# Side-chain preferences of a nanobody against a Pseudomonas DUF4354 protein

A surface built mainly from β-strands, with hydrophobic side chains lying beside acidic and basic ones, poses a chemical problem: a binder has to cover the nonpolar groups without leaving nearby charges deprived of both water and a partner. The target, a DUF4354 family protein from Pseudomonas, presented such a site.

Target sequence: MKNAMALTLAGLLAAPSLGFAAAPDAVMVFARQGDKGSVSVGDKHFRTQAFKVRLVNAAKSEISLKNSCLVAQSAAGQSFRLDTVDEELTADTLKPGASVEGDAIFASEDDAVYGASLVRLSDRCK

Starting nanobody: QVQLQESGGGLVQAGGSLRLSCAASGFTARPFATGWYRQAPGKEREFVAAIFLDGSPNYADSVKGRFTISRDNAKNTVYLQMNSLKPEDTAVYYCAAITVGLGGRTEYWGQGTQVTVSS

Folding the sequences together gives this model.
Amino acid sequence: MKNAMALTLAGLLAAPSLGFAAAPDAVMVFARQGDKGSVSVGDKHFRTQAFKVRLVNAAKSEISLKNSCLVAQSAAGQSFRLDTVDEELTADTLKPGASVEGDAIFASEDDAVYGASLVRLSDRCK
Amino acid sequence: QVQLQESGGGLVQAGGSLRLSCAASGFTARPFATGWYRQAPGKEREFVAAIFLDGSPNYADSVKGRFTISRDNAKNTVYLQMNSLKPEDTAVYYCAAITVGLGGRTEYWGQGTQVTVSS
Repeated sequence: MKNAMALTLAGLLAAPSLGFAAAPDAVMVFARQGDKGSVSVGDKHFRTQAFKVRLVNAAKSEISLKNSCLVAQSAAGQSFRLDTVDEELTADTLKPGASVEGDAIFASEDDAVYGASLVRLSDRCK
Repeated sequence: QVQLQESGGGLVQAGGSLRLSCAASGFTARPFATGWYRQAPGKEREFVAAIFLDGSPNYADSVKGRFTISRDNAKNTVYLQMNSLKPEDTAVYYCAAITVGLGGRTEYWGQGTQVTVSS
């Protein structure tokens, strides 16, 4: 029964269905400010602040990012909307110890986004 | 290769309705804004409506209350519901998308769809 033993080991080793450590707080977020900019659409004008972002799964299990979003914050606690995000940062999952990186750009209709210094993952994305 | 494909244009009587669609493909980053511009014969292209990444809309004053922009993320499609149409709405309607990256902003345009509103 060679196949039965291999299926048992593969099933135990591949137990990705265990999933009990799927909280976004197990993902480390590293962010560095990049370029400032502006963009207009119709009569609305936005200031933009780019960040180079790296996400690292520090947990021992795979983590789902499907319901997570990036949020930038100022030291005063003001949050800013995500404007644009590189495809690499939209991964559905991260394996243990894996990382992804890319650019994320945040916006405000005034200068407030230029005070953003922190990027975090949130599960309140609606 | 980025593509924007409009559909849903046509001929309609004043007071009628049309729904335009803009299907997007080929983007490697989500657009900052996707929306609609229009150009009537002999006039400059003008802004109509846009939807931003967070889902918020923006409308030109001439269409507020009559037009509604929306998005289906699963289909990568943006819609323009045009109600209470007037002859002044007659134009070629263009879908446009704006991306912002480290190299600045880029604009993408569709081929346009004709909307004709008869008296």

Residues were numbered sequentially along each chain, without an antibody numbering scheme. All structures and binding effects were computed, and only experiments could confirm them.

In the starting model, binder residues F32 and A33 (CDR1), F47 (framework) and F52 (CDR2) gathered around target V41, while V100 and R105 (CDR3) lay against target V39. The target's charged D43, K44, R81, D83 and D103 also met the binder. Each mutant was made from, and compared with, the current lead, the best design up to that point.

## 1. G101T

The CDR3 change G101T left predicted binding about the same. Glycine only grazed target I105, and threonine did no more despite its added methyl and hydroxyl groups. The starting design remained the current lead.

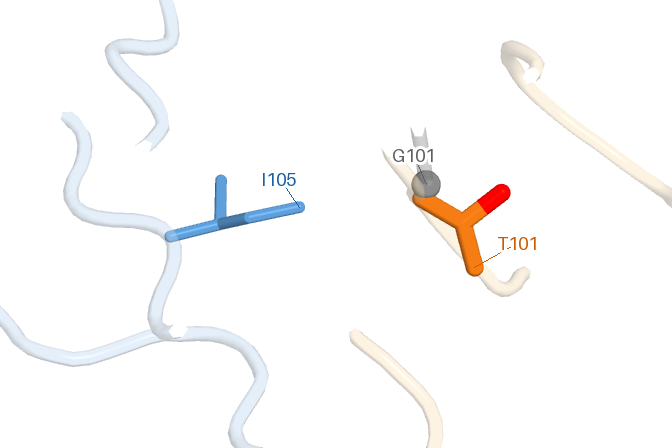
G101T beside target I105, with the old binder laid onto the new pose (old side chain gray, new one orange, target residues blue). Only one of the repeated predictions is pictured each time, with dashes for its possible hydrogen bonds; the discussion ignores those that don't recur across predictions.

## 2. R105F

R105F, also in CDR3, had a neutral predicted effect and was not kept. Phenylalanine preserved the packing against target V39 but could not replace arginine's hydrogen bond to the target S40 backbone, and binder L53 lost contact with target L82. Neither lost interaction appeared essential.

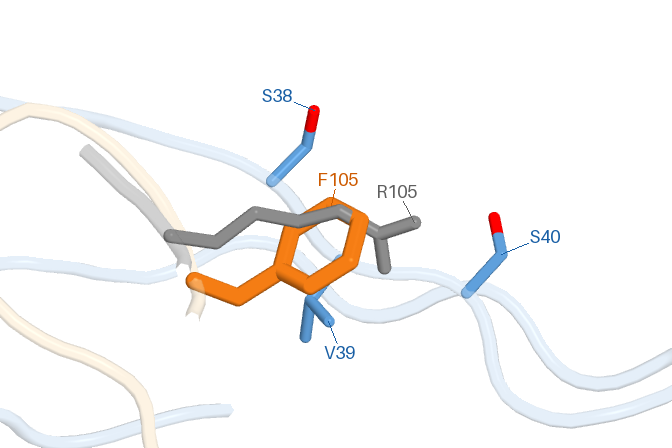
R105F with target S38, V39 and S40.

## 3. F32K and S56W

The mutant combining F32K in CDR1 with S56W in CDR2 was a poorer predicted binder and was set aside. F32 had rested against target V39, V41, F46 and D83, and S56 had hydrogen-bonded to target R81. The new complex could not be modelled reliably, so a charge among hydrophobic residues and a bulky ring replacing a hydroxyl were both possible causes.

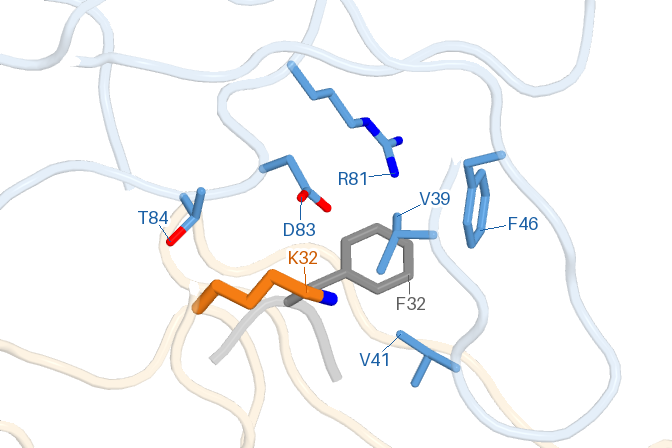
F32K with target V39, V41, F46 and D83.

## 4. A29K and V100L

With A29K in CDR1 and V100L in CDR3, predicted binding was stronger. A29 had only brushed target T84, V85 and D86, whereas K29 packed against T84. Leucine kept valine's contact with target V39 and also reached T84 and I105, although binder L53 parted from target L82. The longer aliphatic side chain plausibly covered more nonpolar surface, but neither change was tested alone. Both entered the current lead.

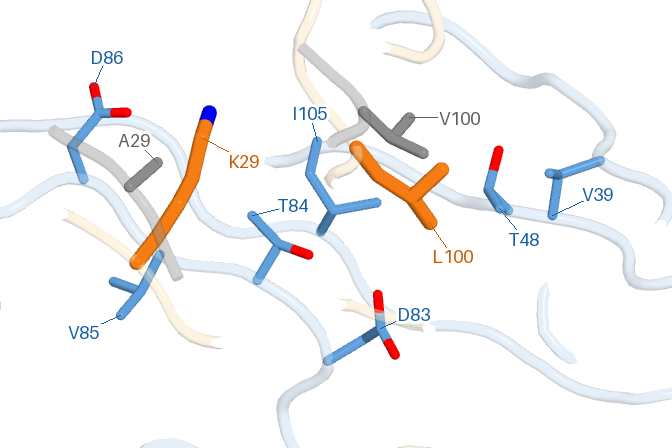
V100L and A29K with target V39, T84, V85, D86 and I105.

## 5. F32L

The CDR1 mutant F32L was predicted to bind far worse and was discarded. In the current lead, the ring lay against target V39, F46 and D83; with leucine, no dependable binding arrangement emerged. Because leucine is also hydrophobic, this single change suggested that the ring's size or flat shape mattered.

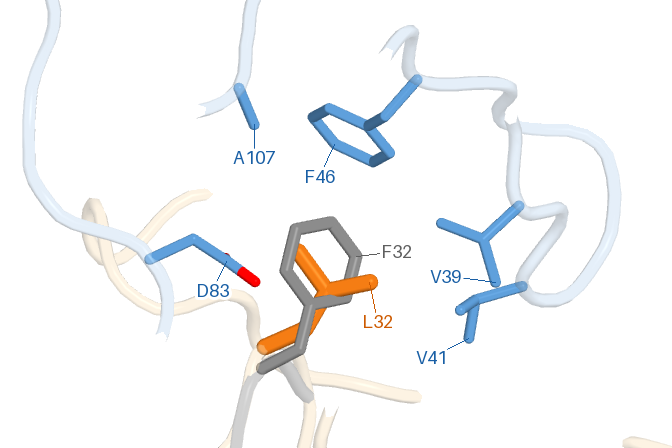
F32L with target V39, V41, F46, D83 and A107.

## 6. A33K and L53R

The predicted effect of A33K in CDR1 with L53R in CDR2 was strongly negative, and neither was retained. A33 had contacted target V41 and L53 target D83, but the mutant's placement was uncertain. A long, charged lysine may have fitted badly against V41, though its effect could not be separated from that of the arginine.

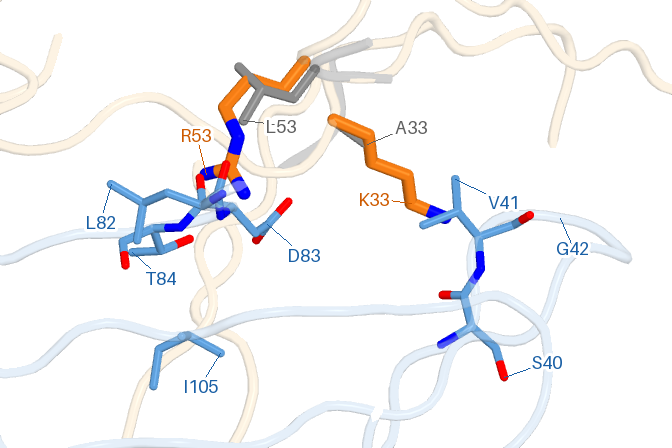
L53R and A33K, laid onto the earlier design's pose, with target V41, G42, L82 and D83.

## 7. K29M and N58W

K29M in CDR1 and N58W in CDR2 together made little difference to predicted binding. Methionine kept the contact with target T84 and added D86. Tryptophan, like asparagine, hydrogen-bonded to target D43 and lay against K44, but it lost the bond to the V41 backbone. Gains and losses may have balanced, and the current lead stood.

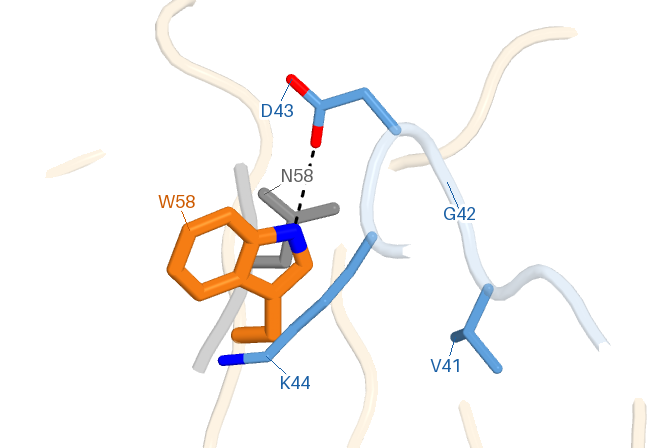
N58W with target V41, G42, D43 and K44.

## 8. A33M and L100K

Pairing A33M in CDR1 with L100K in CDR3 gave a much poorer predicted binder, which was dropped. A33 had sat against target V41, and L100 against target V39, T84 and I105. Without a trustworthy model of the new complex, crowding by methionine and burial of the lysine charge both remained conjectures.

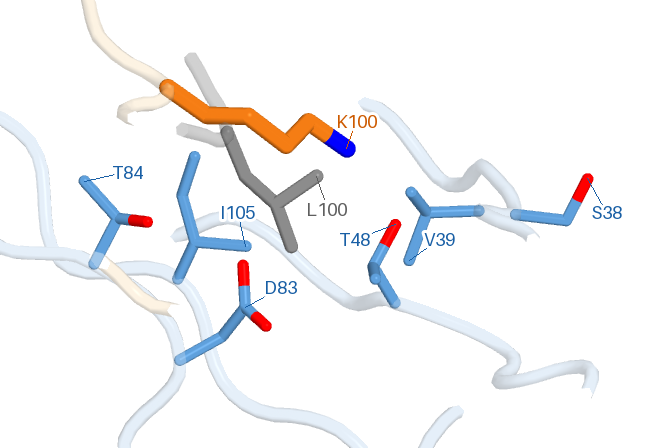
L100K with target V39, T48, T84 and I105.

## 9. F52V

Predicted binding was essentially unchanged by F52V in CDR2, so the current lead kept phenylalanine. Valine still met target V41 and F46 but no longer reached K44, and binder N58 lost its hydrogen bond to target D43. A smaller hydrophobic group apparently sufficed here.

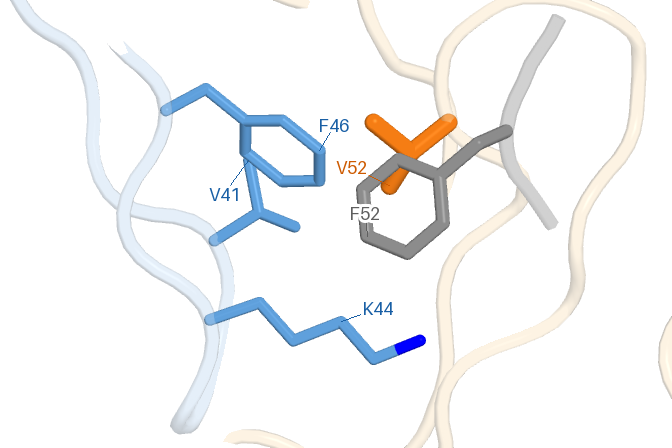
F52V with target V41, K44 and F46.

## 10. K29G and L100K

With K29G in CDR1 and L100K in CDR3, predicted binding was far weaker, and the mutant was rejected. The changes removed side chains that had together covered target V39, T84 and I105, and no reliable complex was obtained. The recurrence of L100K in a large loss cast suspicion on a charge there, although glycine could also have loosened CDR1.

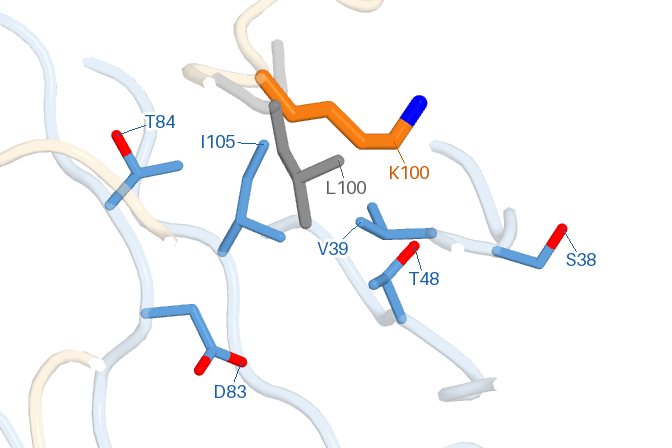
L100K with target S38, V39, T48, D83, T84 and I105.

## 11. R105H

The CDR3 mutant R105H was predicted to bind better and became the current lead. In the preceding lead, arginine had packed against target V39 without its original hydrogen bond to S40. Histidine made the same contact, so the contacts did not explain the gain.

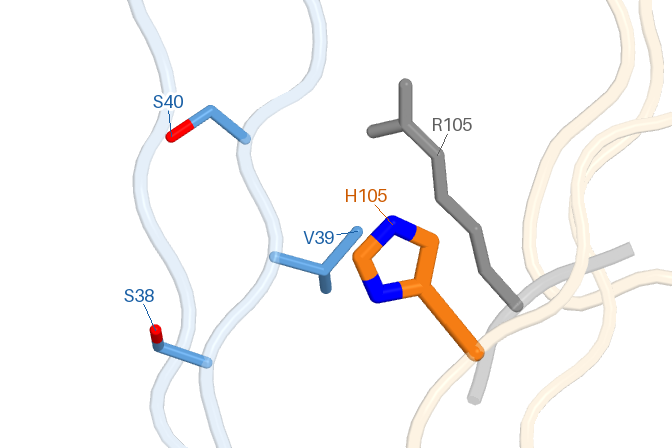
R105H with target S38, V39 and S40.

## 12. L102A

L102A in CDR3 had a positive predicted effect and was carried forward. Leucine had touched target A50 and D103, whereas alanine touched only D103. Less contact did not itself account for the improvement, though a smaller side chain may have left the aspartate better hydrated or let the loop settle more easily.

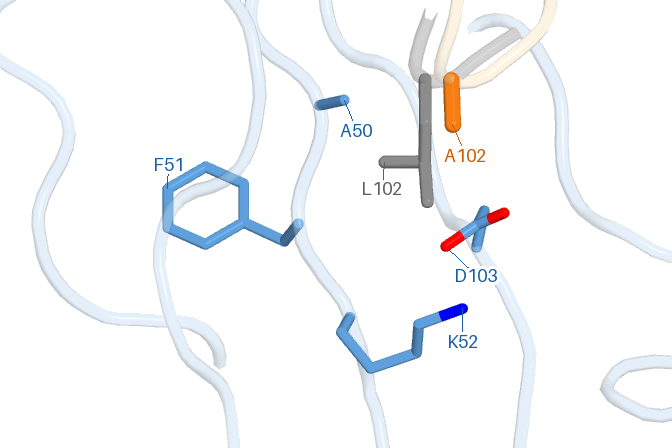
L102A with target A50, F51, K52 and D103.

## 13. D54R and L100N

The mutant carrying D54R in CDR2 and L100N in CDR3 was predicted to bind worse and was not adopted. D54 had no persistent target contact in the current lead; arginine hydrogen-bonded to the target L82 backbone but brought its positive charge close to target R81. Asparagine exchanged leucine's packing against target V39, T48 and I105 for a hydrogen bond to D83. Repulsion, lost hydrophobic contact or both may have outweighed the new bonds.

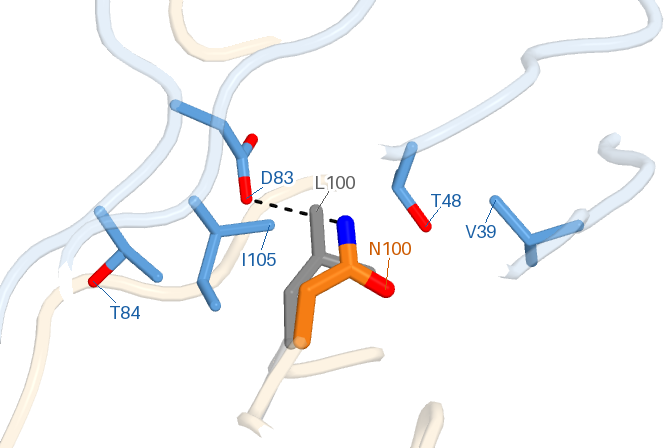
L100N with target V39, T48, D83 and I105.

## 14. K29P

K29P in CDR1 gave a comparable predicted binder, and the current lead was retained. Contact moved from target T84 to the neighbouring V85, suggesting that neither the charge nor the reach of lysine was required.

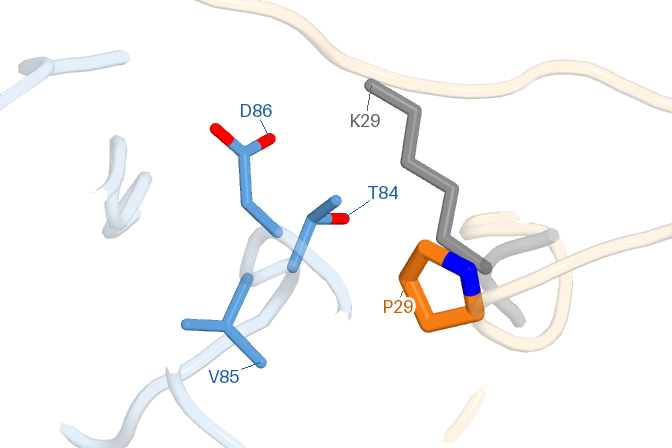
K29P with target T84, V85 and D86.

## 15. L53H and D54P

The predicted effect of the adjacent CDR2 changes L53H and D54P was negligible, and neither was kept. Position 53 traded packing against target D83 for a hydrogen bond from its backbone to target R81, which proline also contacted. Elsewhere, binder L100 reached target D83 and binder H105 bonded to the target S38 backbone, while binder N58 lost its bond to the target V41 backbone. The interface thus rearranged without evident benefit.

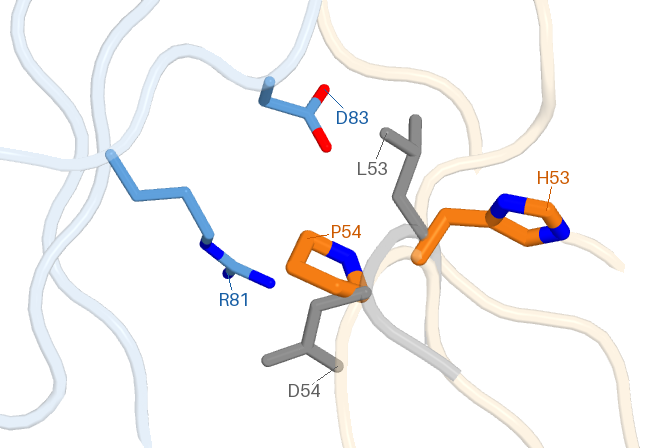
L53H and D54P with target R81 and D83.

## 16. L100Y

Predicted binding was weaker with L100Y in CDR3, so leucine stayed. Tyrosine retained contact with target I105 and hydrogen-bonded to D35, but gave up V39 and T48. Binder K29 gained a salt bridge to target D103 and the binder R30 backbone bonded to target T84 and V85, while binder N58 lost its bond to target D43. The added polar contacts seemingly did not make up for leucine's aliphatic fit.

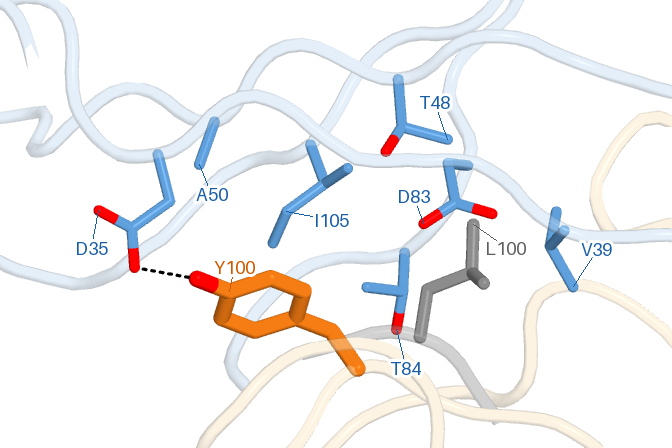
L100Y with target D35, V39, T48 and I105.

## 17. L53R and H105L

With L53R in CDR2 and H105L in CDR3, the mutant was predicted to bind about as well as the current lead and did not replace it. Arginine kept the packing against target D83 and added a salt bridge and a hydrogen bond to its backbone, while leucine took over histidine's contact with target V39. The cost of dehydrating the charges may have offset their pairing. Tolerance of L53R here pointed indirectly to A33K as the liability in mutant 6.

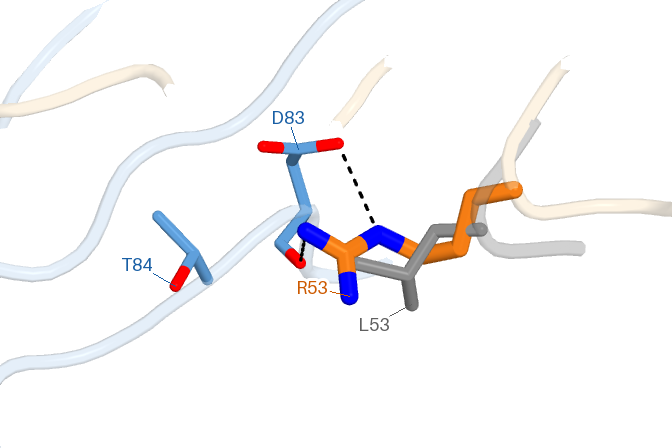
L53R with target D83 and T84.

## 18. L53S and G101T

L53S in CDR2 with G101T in CDR3 produced a better predicted binder, and both were kept. Leucine had packed against target D83, whereas serine only skimmed R81 and D83; position 101 remained in marginal contact with target I105. Binder L100 gained contact with D83, perhaps through a small adjustment of the loops. G101T had been neutral alone, but in a different background, so the gain could be assigned only to the pair.

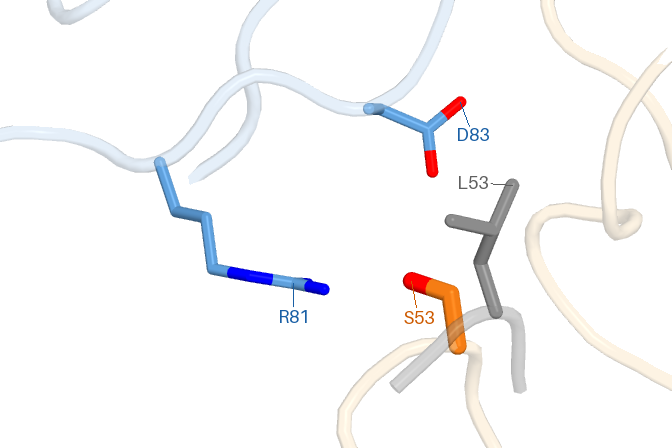
L53S with target R81 and D83.

## The final design and the preferences of the site

Mutant 18 ranked highest, carrying A29K, L53S, V100L, G101T, L102A and R105H. It was a far better predicted binder than the starting design, and its interface was modelled with confidence.

Final sequence: QVQLQESGGGLVQAGGSLRLSCAASGFTKRPFATGWYRQAPGKEREFVAAIFSDGSPNYADSVKGRFTISRDNAKNTVYLQMNSLKPEDTAVYYCAAITLTAGGHTEYWGQGTQVTVSS

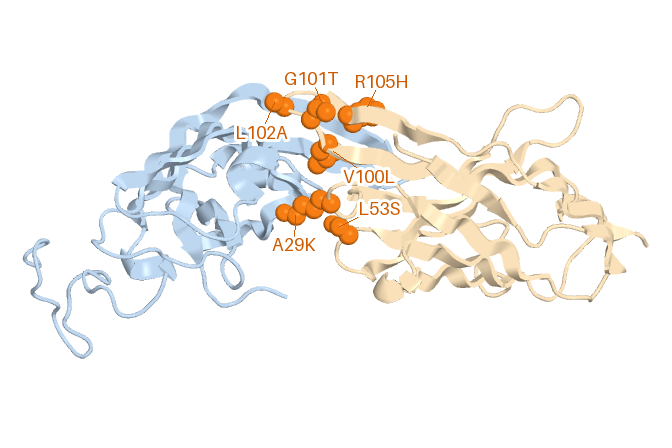
The final complex, with the target pale blue, the binder pale orange and side chains differing from the start as orange spheres.

The predictions favored hydrophobic coverage of the target's strands, most clearly by an aromatic ring at binder position 32, against target V39, F46 and D83, and by leucine at 100, against target T48, D83 and I105. The binder's small A33, together with F47 and a hydrophobic residue at 52, covered target V41, while binder I98 and H105 covered target V39; F47 and I98 were never varied. A hydrogen-bond donor at binder position 58 engaged target D43.

Elsewhere on the binder, the predictions favored histidine over arginine at 105, alanine over leucine at 102, and serine at 53 paired with threonine at 101, while position 29 tolerated varied chemistry. They argued against leucine at 32 and tyrosine at 100 and, from paired changes only, against lysine at 32, long side chains at 33, and lysine or asparagine at 100. Extra hydrogen bonds and salt bridges were no dependable route to stronger predicted binding, especially when they came at the expense of nonpolar packing.